Target, ferredoxin from Actinomycetes: MTYVIAEPCIDVLDRACVEECPVDCIYEGGRALYIHPDECVDCGACEPVCPVEAIFYEDDLPERWSVFTDDNARFFAEPLPGAAAPLGSPGGAAKVGRLAVDTPLVAGHPRPTTLTGEGT

Starting binder, a 90-residue minibinder: SAERLRIYIAVSREFTPEFMSKASKKARELFKRVFRKVFRLLLSGRLTMESLEEVLRAEGDSPDMRAVREMFVEAIEEFFRRLEEWRRRQ

In silico complex, binder last:
Amino acid sequence: MTYVIAEPCIDVLDRACVEECPVDCIYEGGRALYIHPDECVDCGACEPVCPVEAIFYEDDLPERWSVFTDDNARFFAEPLPGAAAPLGSPGGAAKVGRLAVDTPLVAGHPRPTTLTGEGT
Amino acid sequence: SAERLRIYIAVSREFTPEFMSKASKKARELFKRVFRKVFRLLLSGRLTMESLEEVLRAEGDSPDMRAVREMFVEAIEEFFRRLEEWRRRQ
């Protein structure tokens, strides 16, 4: 089991959760943060500090955001845009730094209301 | 006890990434099991060098577990050293 960062993090990236993670398993992409599901130790320290309440224990993740369980994992298991190989499991986000790329799901997410205006 | 948790997280972040970047799959699994037990001891106020040793002993003495043991002993000793320093400044 793992904690999952869901849709509310997109284009916010507060990062308070990063400092609370005792194993440093929260990685920064371009528009969102991602929890490494195999490095996570299920301590829950990250969840209460998120100001937009984007972090959930996997079993508590709202159904509308269920895709983020696989999407957080995909950030590490599949090559990101511009990369020849998957990130894998570096063992800590500080060694990697900001990657400035996202999964296809996050990259395709509509911008905040001020950018989308009316429509879909 | 909020300061105790803050110090624990700081020490954990200094020791864990180097270990995890080099650890085998088995060592990572052992690390996670030990970490969960130690963290529960921390939160309940029952973490000591003796209770740490009890947790470590329960996981056996495989080569992967020796690596986990070495990291946890060093890290938790550092945790107590920093906690004592903080208390002296109060």
């Amino acid at each position: 089991m793992t904690y999952v960062i869901a849709e509310p993090c997109i284009d916010v990236l507060d990062r308070a959760c990063v400092e609370e993670c005792p194993v440093d398993c929260i990685y920064e992409g371009g528009r969102a943060l991602y929890i490494h599901p195999d490095e996570c130790v299920d301590c829950g320290a990250c969840e209460p500090v998120c100001p937009v309440e984007a972090i959930f224990y996997e079993d508590d993740l709202p159904e509308r955001w269920s895709v983020f369980t696989d999407d957080n994992a995909r950030f590490f298991a599949e090559p990101l845009p511009g990369a020849a190989a998957p990130l894998g499991s570096p063992g800590g986000a500080a060694k990697v730094g900001r990657l400035a790329v996202d999964t296809p799901l996050v990259a395709g997410h509509p911008r905040p209301t001020t950018l989308t205006g009316e429509g879909t | 006890s909020a300061e105790r948790l803050r110090i624990y997280i700081a020490v954990s972040r200094e020791f864990t990434p180097e270990f995890m970047s080099k650890a085998s799959k088995k060592a990572r699994e052992l690390f996670k099991r030990v970490f969960r037990k130690v963290f529960r001891l921390l939160l309940s106020g029952r973490l000591t060098m003796e209770s740490l040793e009890e947790v470590l002993r329960a996981e056996g003495d495989s080569p992967d577990m020796r690596a986990v043991r070495e990291m946890f002993v060093e890290a938790i000793e550092e945790f107590f050293r920093r906690l004592e320093e903080w208390r002296r400044r109060q």

Every structure, contact and outcome below is a structure prediction model's reading of the interface, computed rather than measured at the bench.

## Mutant 1: S to V at position 21

The mutation is S to V at position 21, on the binder's helix 1. In the starting design, which is the first running best, S21 hydrogen-bonds to the target's K95.

Binding-wise, the S21V variant is predicted to be essentially unchanged. V21 only grazes the target's P90, G91 and K95, and the neighboring salt bridge from the binder's E18 to K95 disappears too. Valine has no polar group to offer a lysine, so these polar contacts with K95 probably contribute little to the prediction. The running best keeps S21.

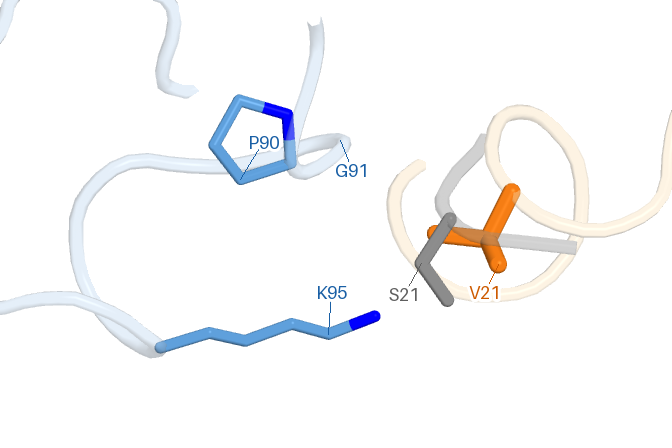
S to V at position 21, with the target's P90, G91 and K95; the old side chain is gray, the new one orange and the target's residues blue. Dashes in these pictures mark polar contacts in a single prediction; the discussion ignores those that don't recur across predictions.

## Mutant 2: R to Y at position 13, K to Q at position 32

Two mutations come together: R to Y at position 13 on helix 1, and K to Q at position 32 on helix 2. R13 hydrogen-bonds to the backbone of the target's V18 and C21, packs against P22 and D24, and forms a salt bridge with D24. K32 hydrogen-bonds to the backbone of D38 and C40 and packs on V41.

I'd call R13Y with K32Q a clear loser for predicted binding. The model no longer places the complex with confidence, so no new contacts can be read. Both mutations remove a positive charge near target acids, a likely handicap, but the pair cannot say which matters more. Neither is carried forward.

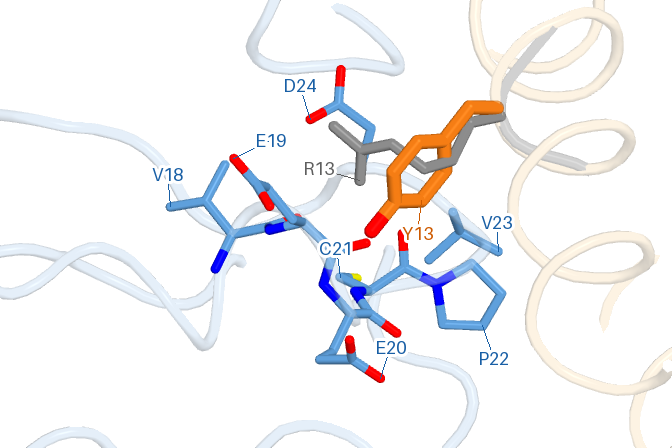
R to Y at position 13, laid onto the earlier design's pose, near the target's V18 to D24.

## Mutant 3: T to Q at position 16, F to I at positions 31 and 35

This mutant changes T to Q at position 16 on helix 1, and F to I at positions 31 and 35 on helix 2. T16 makes only light contact with the target's P22, V23 and G91. F31 packs on V23 and V41, while F35 packs on P22, V23 and V41.

T16Q, F31I and F35I together: predicted binding deteriorates sharply versus the running best. The modelled pose is too uncertain to show what the new side chains do. Isoleucine is greasy but lacks phenylalanine's broad aromatic face, which may leave the target's P22, V23 and V41 poorly covered. The three effects are not separated, and the running best stands.

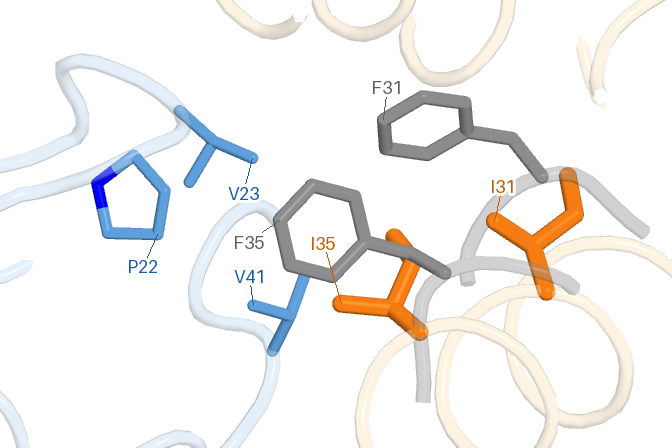
F to I at positions 31 and 35, with the target's P22, V23 and V41.

## Mutant 4: S to N at position 21, R to I at position 28

Here S becomes N at position 21 on helix 1, and R becomes I at position 28 on helix 2. S21 hydrogen-bonds to the target's K95. R28 hydrogen-bonds to S89, reaching both its side chain and its backbone.

Binding-wise, the S21N and R28I variant is predicted to be badly impaired. No trustworthy interface emerges from the model. Isoleucine cannot make the hydrogen bonds that arginine makes to S89, which is one plausible cost, though the larger N21 may contribute as well. Both mutations are dropped.

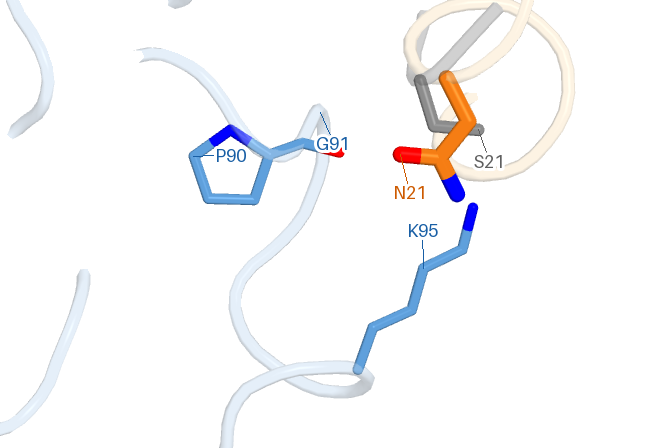
S to N at position 21, laid onto the earlier design's pose, with the target's P90, G91 and K95.

## Mutant 5: L to Y at position 5, P to G at position 17

Both mutations lie on helix 1: L to Y at position 5 and P to G at position 17. L5 has no steady contact with the target. P17 makes a hydrogen bond to K95 through its own backbone.

I'd call L5Y with P17G a winner for predicted binding, by a plain margin. Y5 hydrogen-bonds to the backbone of the target's E20, and the binder's R6 now hydrogen-bonds to the backbone of E19 and forms a salt bridge with E20. There are losses as well: G17 only brushes G91 and K95, R13 gives up its packing on P22 and its salt bridge with D24, and E18 loses its salt bridge with K95. Tyrosine brings a hydroxyl that leucine lacks, which probably helps, but the credit belongs to the pair. Both mutations are carried into the new running best.

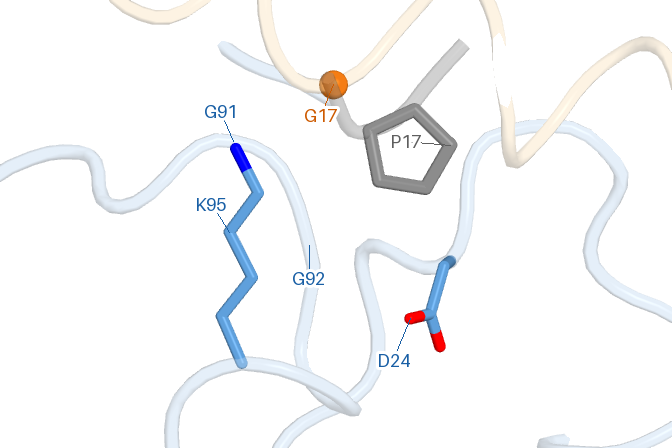
P to G at position 17, with the target's D24, G91, G92 and K95.

## Mutant 6: F to L at position 35, R to K at position 36, F to Y at position 39

Three mutations fall on helix 2: F to L at position 35, R to K at position 36 and F to Y at position 39. F35 packs on the target's P22, V23 and V41. R36 packs on D42 and forms a salt bridge with it. F39 packs on C43 and A45.

F35L, R36K and F39Y together: predicted binding falls far below the running best. The model cannot settle on a pose. R36K at least preserves the positive charge facing D42, so the loss of an aromatic ring at position 35 looks the likelier problem, but this mutant does not prove it. The running best is unchanged.

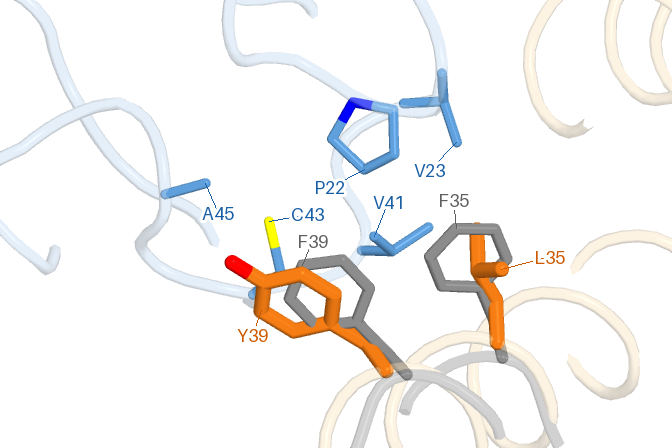
F to L at position 35 and F to Y at position 39, with the target's P22, V23, V41, C43 and A45.

## Mutant 7: R to A at position 6, F to L at position 31, K to Q at position 32

R becomes A at position 6 on helix 1, while F becomes L at position 31 and K becomes Q at position 32 on helix 2. R6 hydrogen-bonds to the backbone of the target's E19 and pairs with the charge of E20. F31 packs on V41, and K32 hydrogen-bonds to the backbone of D38 and C40.

Binding-wise, the R6A, F31L and K32Q variant is predicted to be severely impaired. Its interface cannot be read with confidence. Two positive charges vanish beside an acidic stretch of the target, a reasonable suspect, although the aromatic ring at position 31 goes too. None of the three is kept.

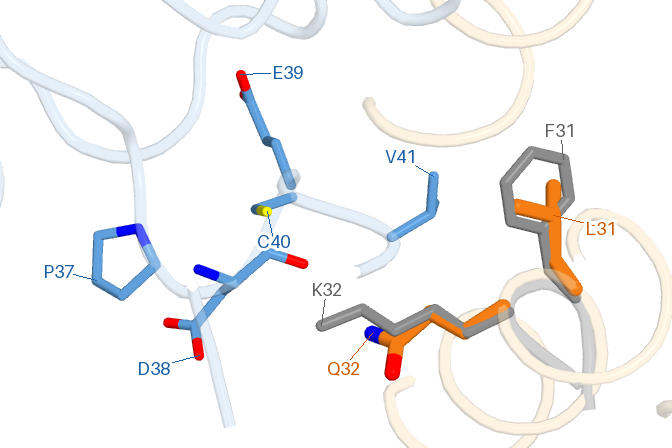
F to L at position 31 and K to Q at position 32, laid onto the earlier design's pose, near the target's P37 to V41.

## Mutant 8: R to K at position 36

The single mutation is R to K at position 36 on helix 2. R36 packs on the target's D42 and forms a salt bridge with it.

I'd call R36K neutral for predicted binding. K36 touches V41 and D42 only lightly, and no salt bridge is seen in this model. Lysine still puts a positive charge near D42, which may be enough at this position. With no gain to bank, the running best keeps R36.

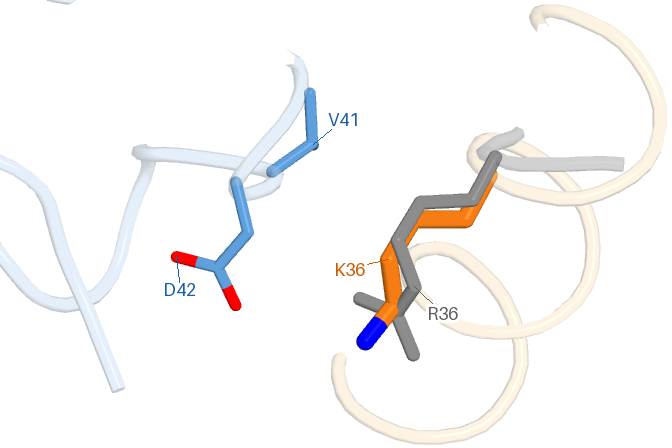
R to K at position 36, with the target's V41 and D42.

## Mutant 9: I to K at position 9

I becomes K at position 9 on helix 1. I9 packs on the target's P22.

I9K: predicted binding collapses relative to the running best. The model gives no reliable placement for K9. Swapping a greasy side chain for a charged one where the binder meets a proline probably costs more than any attraction to the nearby E20 can repay. I9 stays.

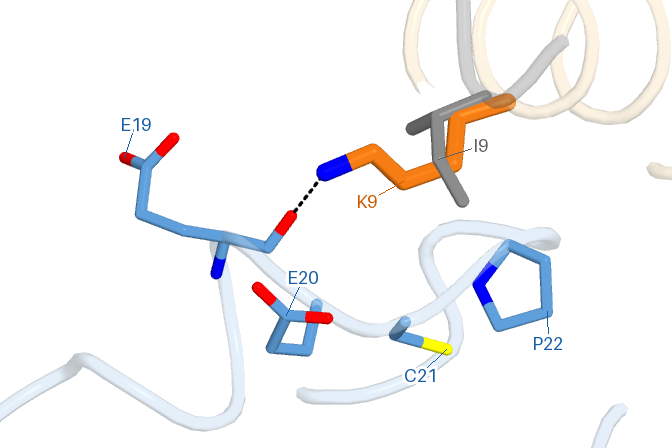
I to K at position 9, with the target's E19, E20, C21 and P22.

## Mutant 10: R to S at position 13

This mutant carries R to S at position 13 on helix 1. R13 hydrogen-bonds to the backbone of the target's V18 and C21 and packs on D24.

Binding-wise, the R13S variant is predicted to be heavily impaired. S13 makes only faint contact with C21, P22 and D24, and a new hydrogen bond from the binder's R36 to the backbone of V41 does not make up the difference. Serine is short and uncharged, so it likely cannot replace arginine's reach or its attraction to D24. R13 is retained.

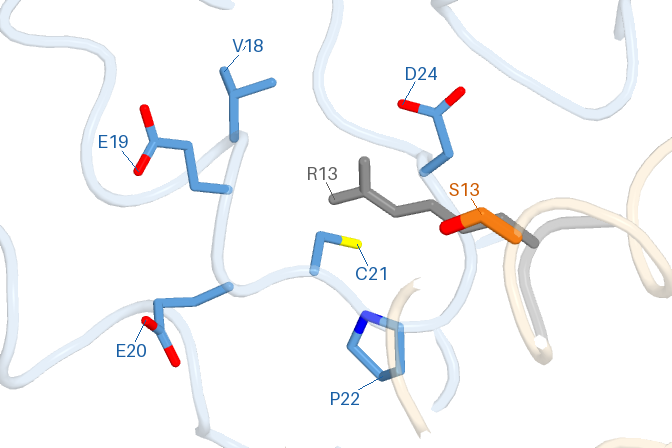
R to S at position 13, with the target's V18, E19, E20, C21, P22 and D24.

## Mutant 11: S to V at position 12, G to Y at position 17

Two helix 1 mutations are combined: S to V at position 12 and G to Y at position 17. S12 hydrogen-bonds to the backbone of the target's P22 and packs on the same residue. G17 lies lightly against G91 and K95.

I'd call S12V with G17Y a heavy loser for predicted binding. The complex is not modelled with any certainty. Valine cannot form the hydrogen bond that serine makes, and tyrosine is far bulkier than glycine; either could be at fault. The running best keeps S12 and G17.

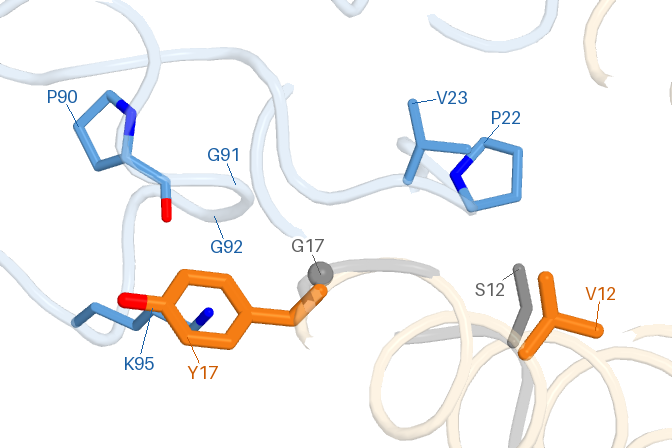
S to V at position 12 and G to Y at position 17, laid onto the earlier design's pose, with the target's P22, V23, P90, G91, G92 and K95.

## Mutant 12: F to I at position 31

F becomes I at position 31 on helix 2, this time alone. F31 packs on the target's V41.

F31I: predicted binding deteriorates versus the running best, plainly but not drastically. I31 has no lasting contact with the target. The smaller, non-aromatic side chain probably covers V41 less well. F31 remains in place.

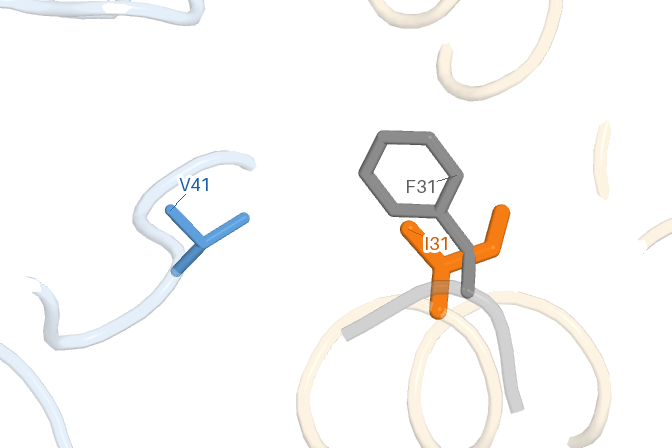
F to I at position 31, with the target's V41.

## Mutant 13: Y to F at position 8, L to M at position 43, A to V at position 67

The mutations are Y to F at position 8 on helix 1, L to M at position 43 on helix 2 and A to V at position 67 on helix 4. None of the three old residues holds a steady contact with the target.

Binding-wise, the Y8F, L43M and A67V variant is predicted to be improved, by a plain margin. F8 just reaches P22, M43 and V67 still contact nothing on the target, and the binder's I9 now packs on E20 as well. These small changes do not explain the result, and the three mutations cannot be ranked against each other. All three join the running best.

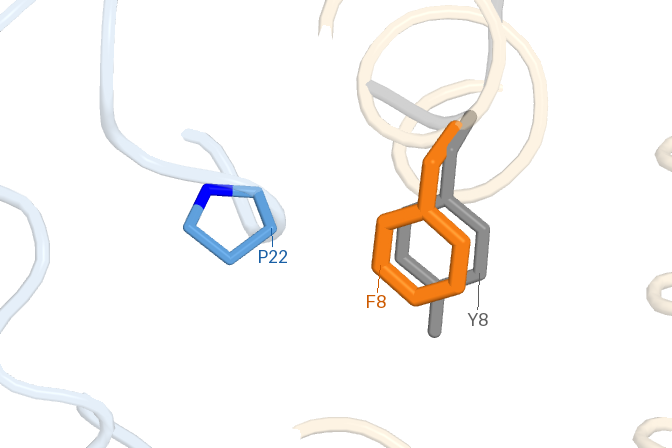
Y to F at position 8, with the target's P22.

## Mutant 14: Y to L at position 5

Y goes back to L at position 5 on helix 1, leaving the rest of the running best intact. Y5 hydrogen-bonds to the backbone of the target's E20.

I'd call Y5L a decided loser for predicted binding. L5 has no steady contact with the target, and although F31 gains packing on V23, that does not compensate. Leucine cannot hydrogen-bond through its side chain, which probably accounts for much of the loss. This reversal isolates the value of Y5 in the current background, and Y5 is kept.

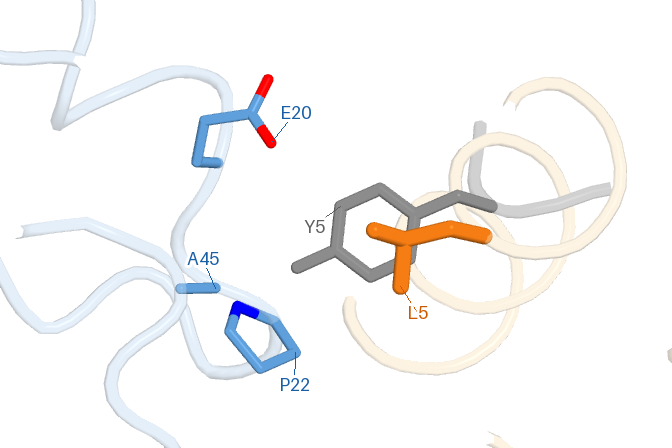
Y to L at position 5, with the target's E20, P22 and A45.

## Mutant 15: M to W at position 20

The mutation is M to W at position 20 on helix 1. M20 has no steady contact with the target in the running best.

M20W: predicted binding improves greatly over the running best. W20 packs on the target's D38, E39 and G91 and hydrogen-bonds to S89. F31 also picks up packing on V23, while R28 loses its hydrogen bond to S89. Tryptophan pairs a large aromatic surface with a polar N–H group, which likely lets it fill this spot far better than methionine. W20 is carried forward in the new running best.

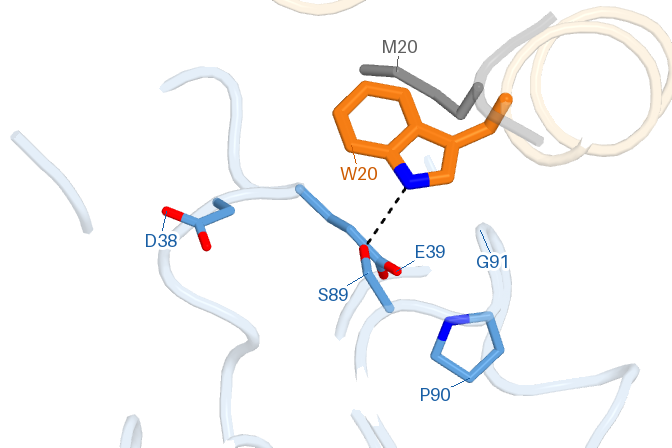
M to W at position 20, with the target's D38, E39, S89, P90 and G91.

## Mutant 16: F to Y at position 39

F becomes Y at position 39 on helix 2. F39 packs on the target's C43.

Binding-wise, the F39Y variant is predicted to be about unchanged. Y39 packs on C43 and also on P22. Both side chains are aromatic and similar in size, so the added hydroxyl seems to be tolerated without bringing an advantage. The running best keeps F39.

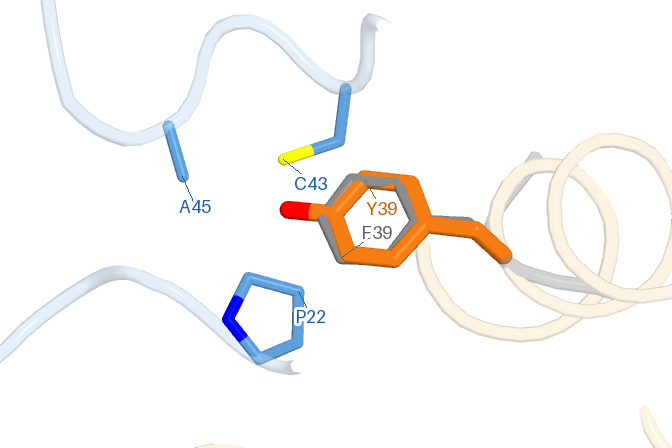
F to Y at position 39, with the target's P22, C43 and A45.

## Mutant 17: S to H at position 12, G to K at position 17, F to Y at position 39

This mutant joins S to H at position 12 and G to K at position 17, both on helix 1, with F to Y at position 39 on helix 2. S12 hydrogen-bonds to the backbone of the target's P22 and packs there. G17 makes a backbone hydrogen bond to K95, and F39 packs on C43.

I'd call S12H, G17K and F39Y together a severe loser for predicted binding. H12 merely skims P22. K17 keeps the backbone hydrogen bond and packs on K95, while Y39 still packs on C43. Elsewhere, R6 loses its hydrogen bond to E19, T16 its packing on V23 and K32 its packing on D38. Since F39Y alone is neutral in this same background, suspicion falls on the helix 1 changes, perhaps because K17 sets one positive charge against another at K95. All three mutations are left behind.

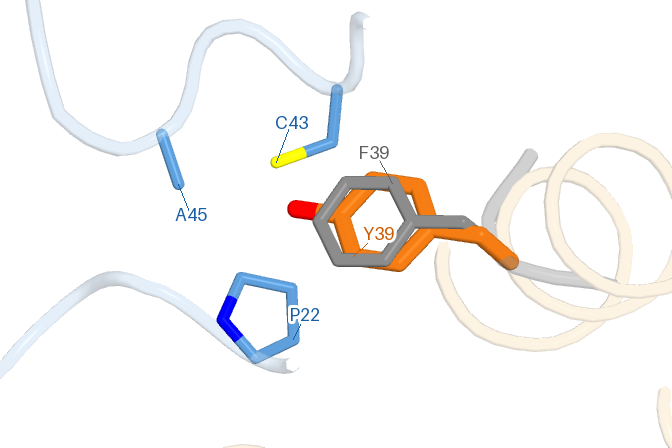
F to Y at position 39 in the triple mutant, with the target's P22, C43 and A45.

## Mutant 18: K to E at position 32, F to Y at position 35

On helix 2, K becomes E at position 32 and F becomes Y at position 35. K32 hydrogen-bonds to the backbone of the target's D38 and C40 and packs on D38 and V41. F35 packs on P22, V23 and V41.

K32E with F35Y: predicted binding drops far below the running best. The model offers no dependable pose. E32 would place a negative charge near the target's D38, where repulsion is likely, but the share owed to Y35 is unknown. K32 and F35 stay.

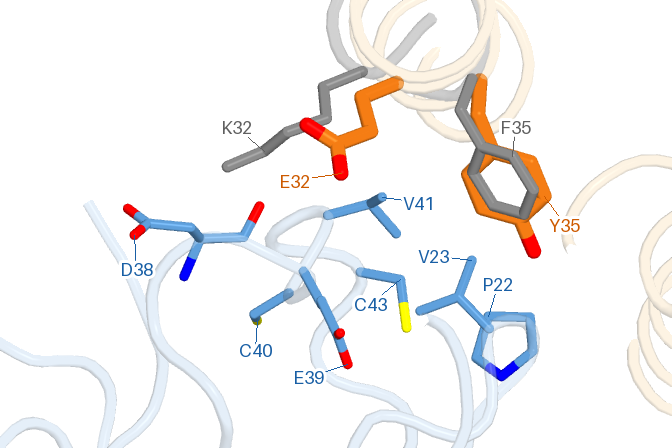
K to E at position 32 and F to Y at position 35, with the target's P22, V23, D38, E39, C40, V41 and C43.

## Mutant 19: R to K at position 36

R to K at position 36 on helix 2 is tried again, now with W20 present. R36 forms a salt bridge with the target's D42.

Binding-wise, the R36K variant is again predicted to be about unchanged. K36 keeps the salt bridge with D42 and packs on V41 and D42. The positive charge, which both residues share, is probably what counts here. R36 is retained.

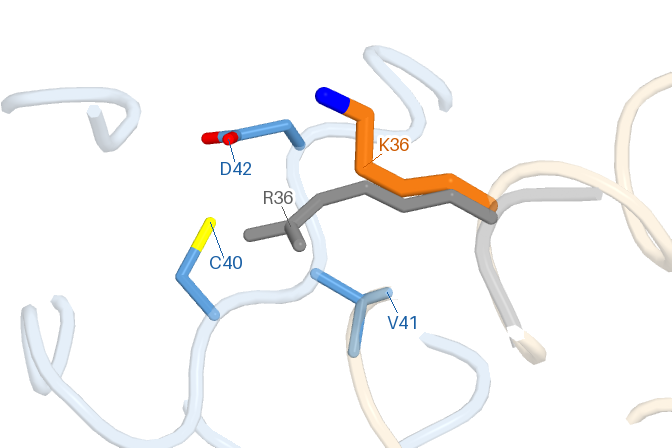
R to K at position 36, with the target's C40, V41 and D42.

## The best design

The overall best is the M20W mutant. It differs from the start by L5Y, Y8F, P17G, M20W, L43M and A67V, and its binding is predicted to be far better than the start's, with a confidently modelled interface.

Final binder: SAERYRIFIAVSREFTGEFWSKASKKARELFKRVFRKVFRLLMSGRLTMESLEEVLRAEGDSPDMRVVREMFVEAIEEFFRRLEEWRRRQ

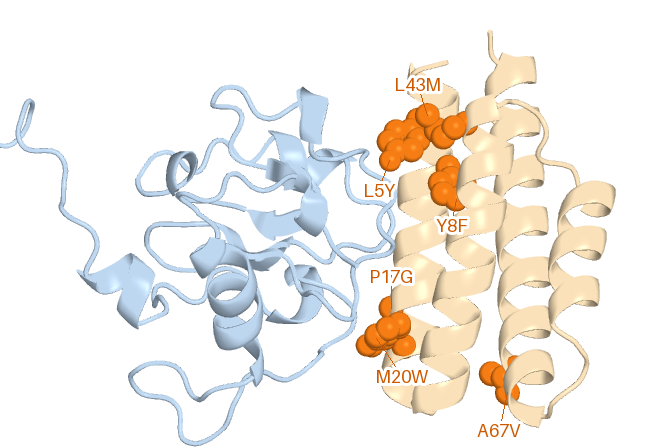
The whole final complex, with the target pale blue, the binder pale orange and the side chains that differ from the start shown as orange spheres.

## What this target wants from a binder

The predictions favor two binder helices that combine greasy, aromatic and positively charged side chains. On helix 1, position 20 favors a large aromatic: W20 gives the clearest single gain. Position 5 favors tyrosine, which hydrogen-bonds to the backbone of the target's E20. Position 9 should stay greasy against P22, since lysine fares very badly there. Position 13 wants arginine near D24; serine alone is costly, and tyrosine fails in a pair.

On helix 2, position 31 favors phenylalanine over isoleucine. Position 35 probably does too, though its replacements by I, L and Y were all tested alongside other changes. Position 36 accepts either arginine or lysine opposite D42, and position 39 accepts F or Y.

Some lessons stay tentative. R6, S12 and K32 make contacts worth preserving, but their replacements failed only in combinations. The same holds for bulky Y or K at position 17, where glycine arrived together with Y5. Position 21 tolerates valine.

What the predictions advise against is removing positive charge near the target's acids at position 13, placing charge on the greasy contact at position 9, and trimming the aromatic at position 31. The gain from Y8F, L43M and A67V is a reminder that contacts do not explain everything.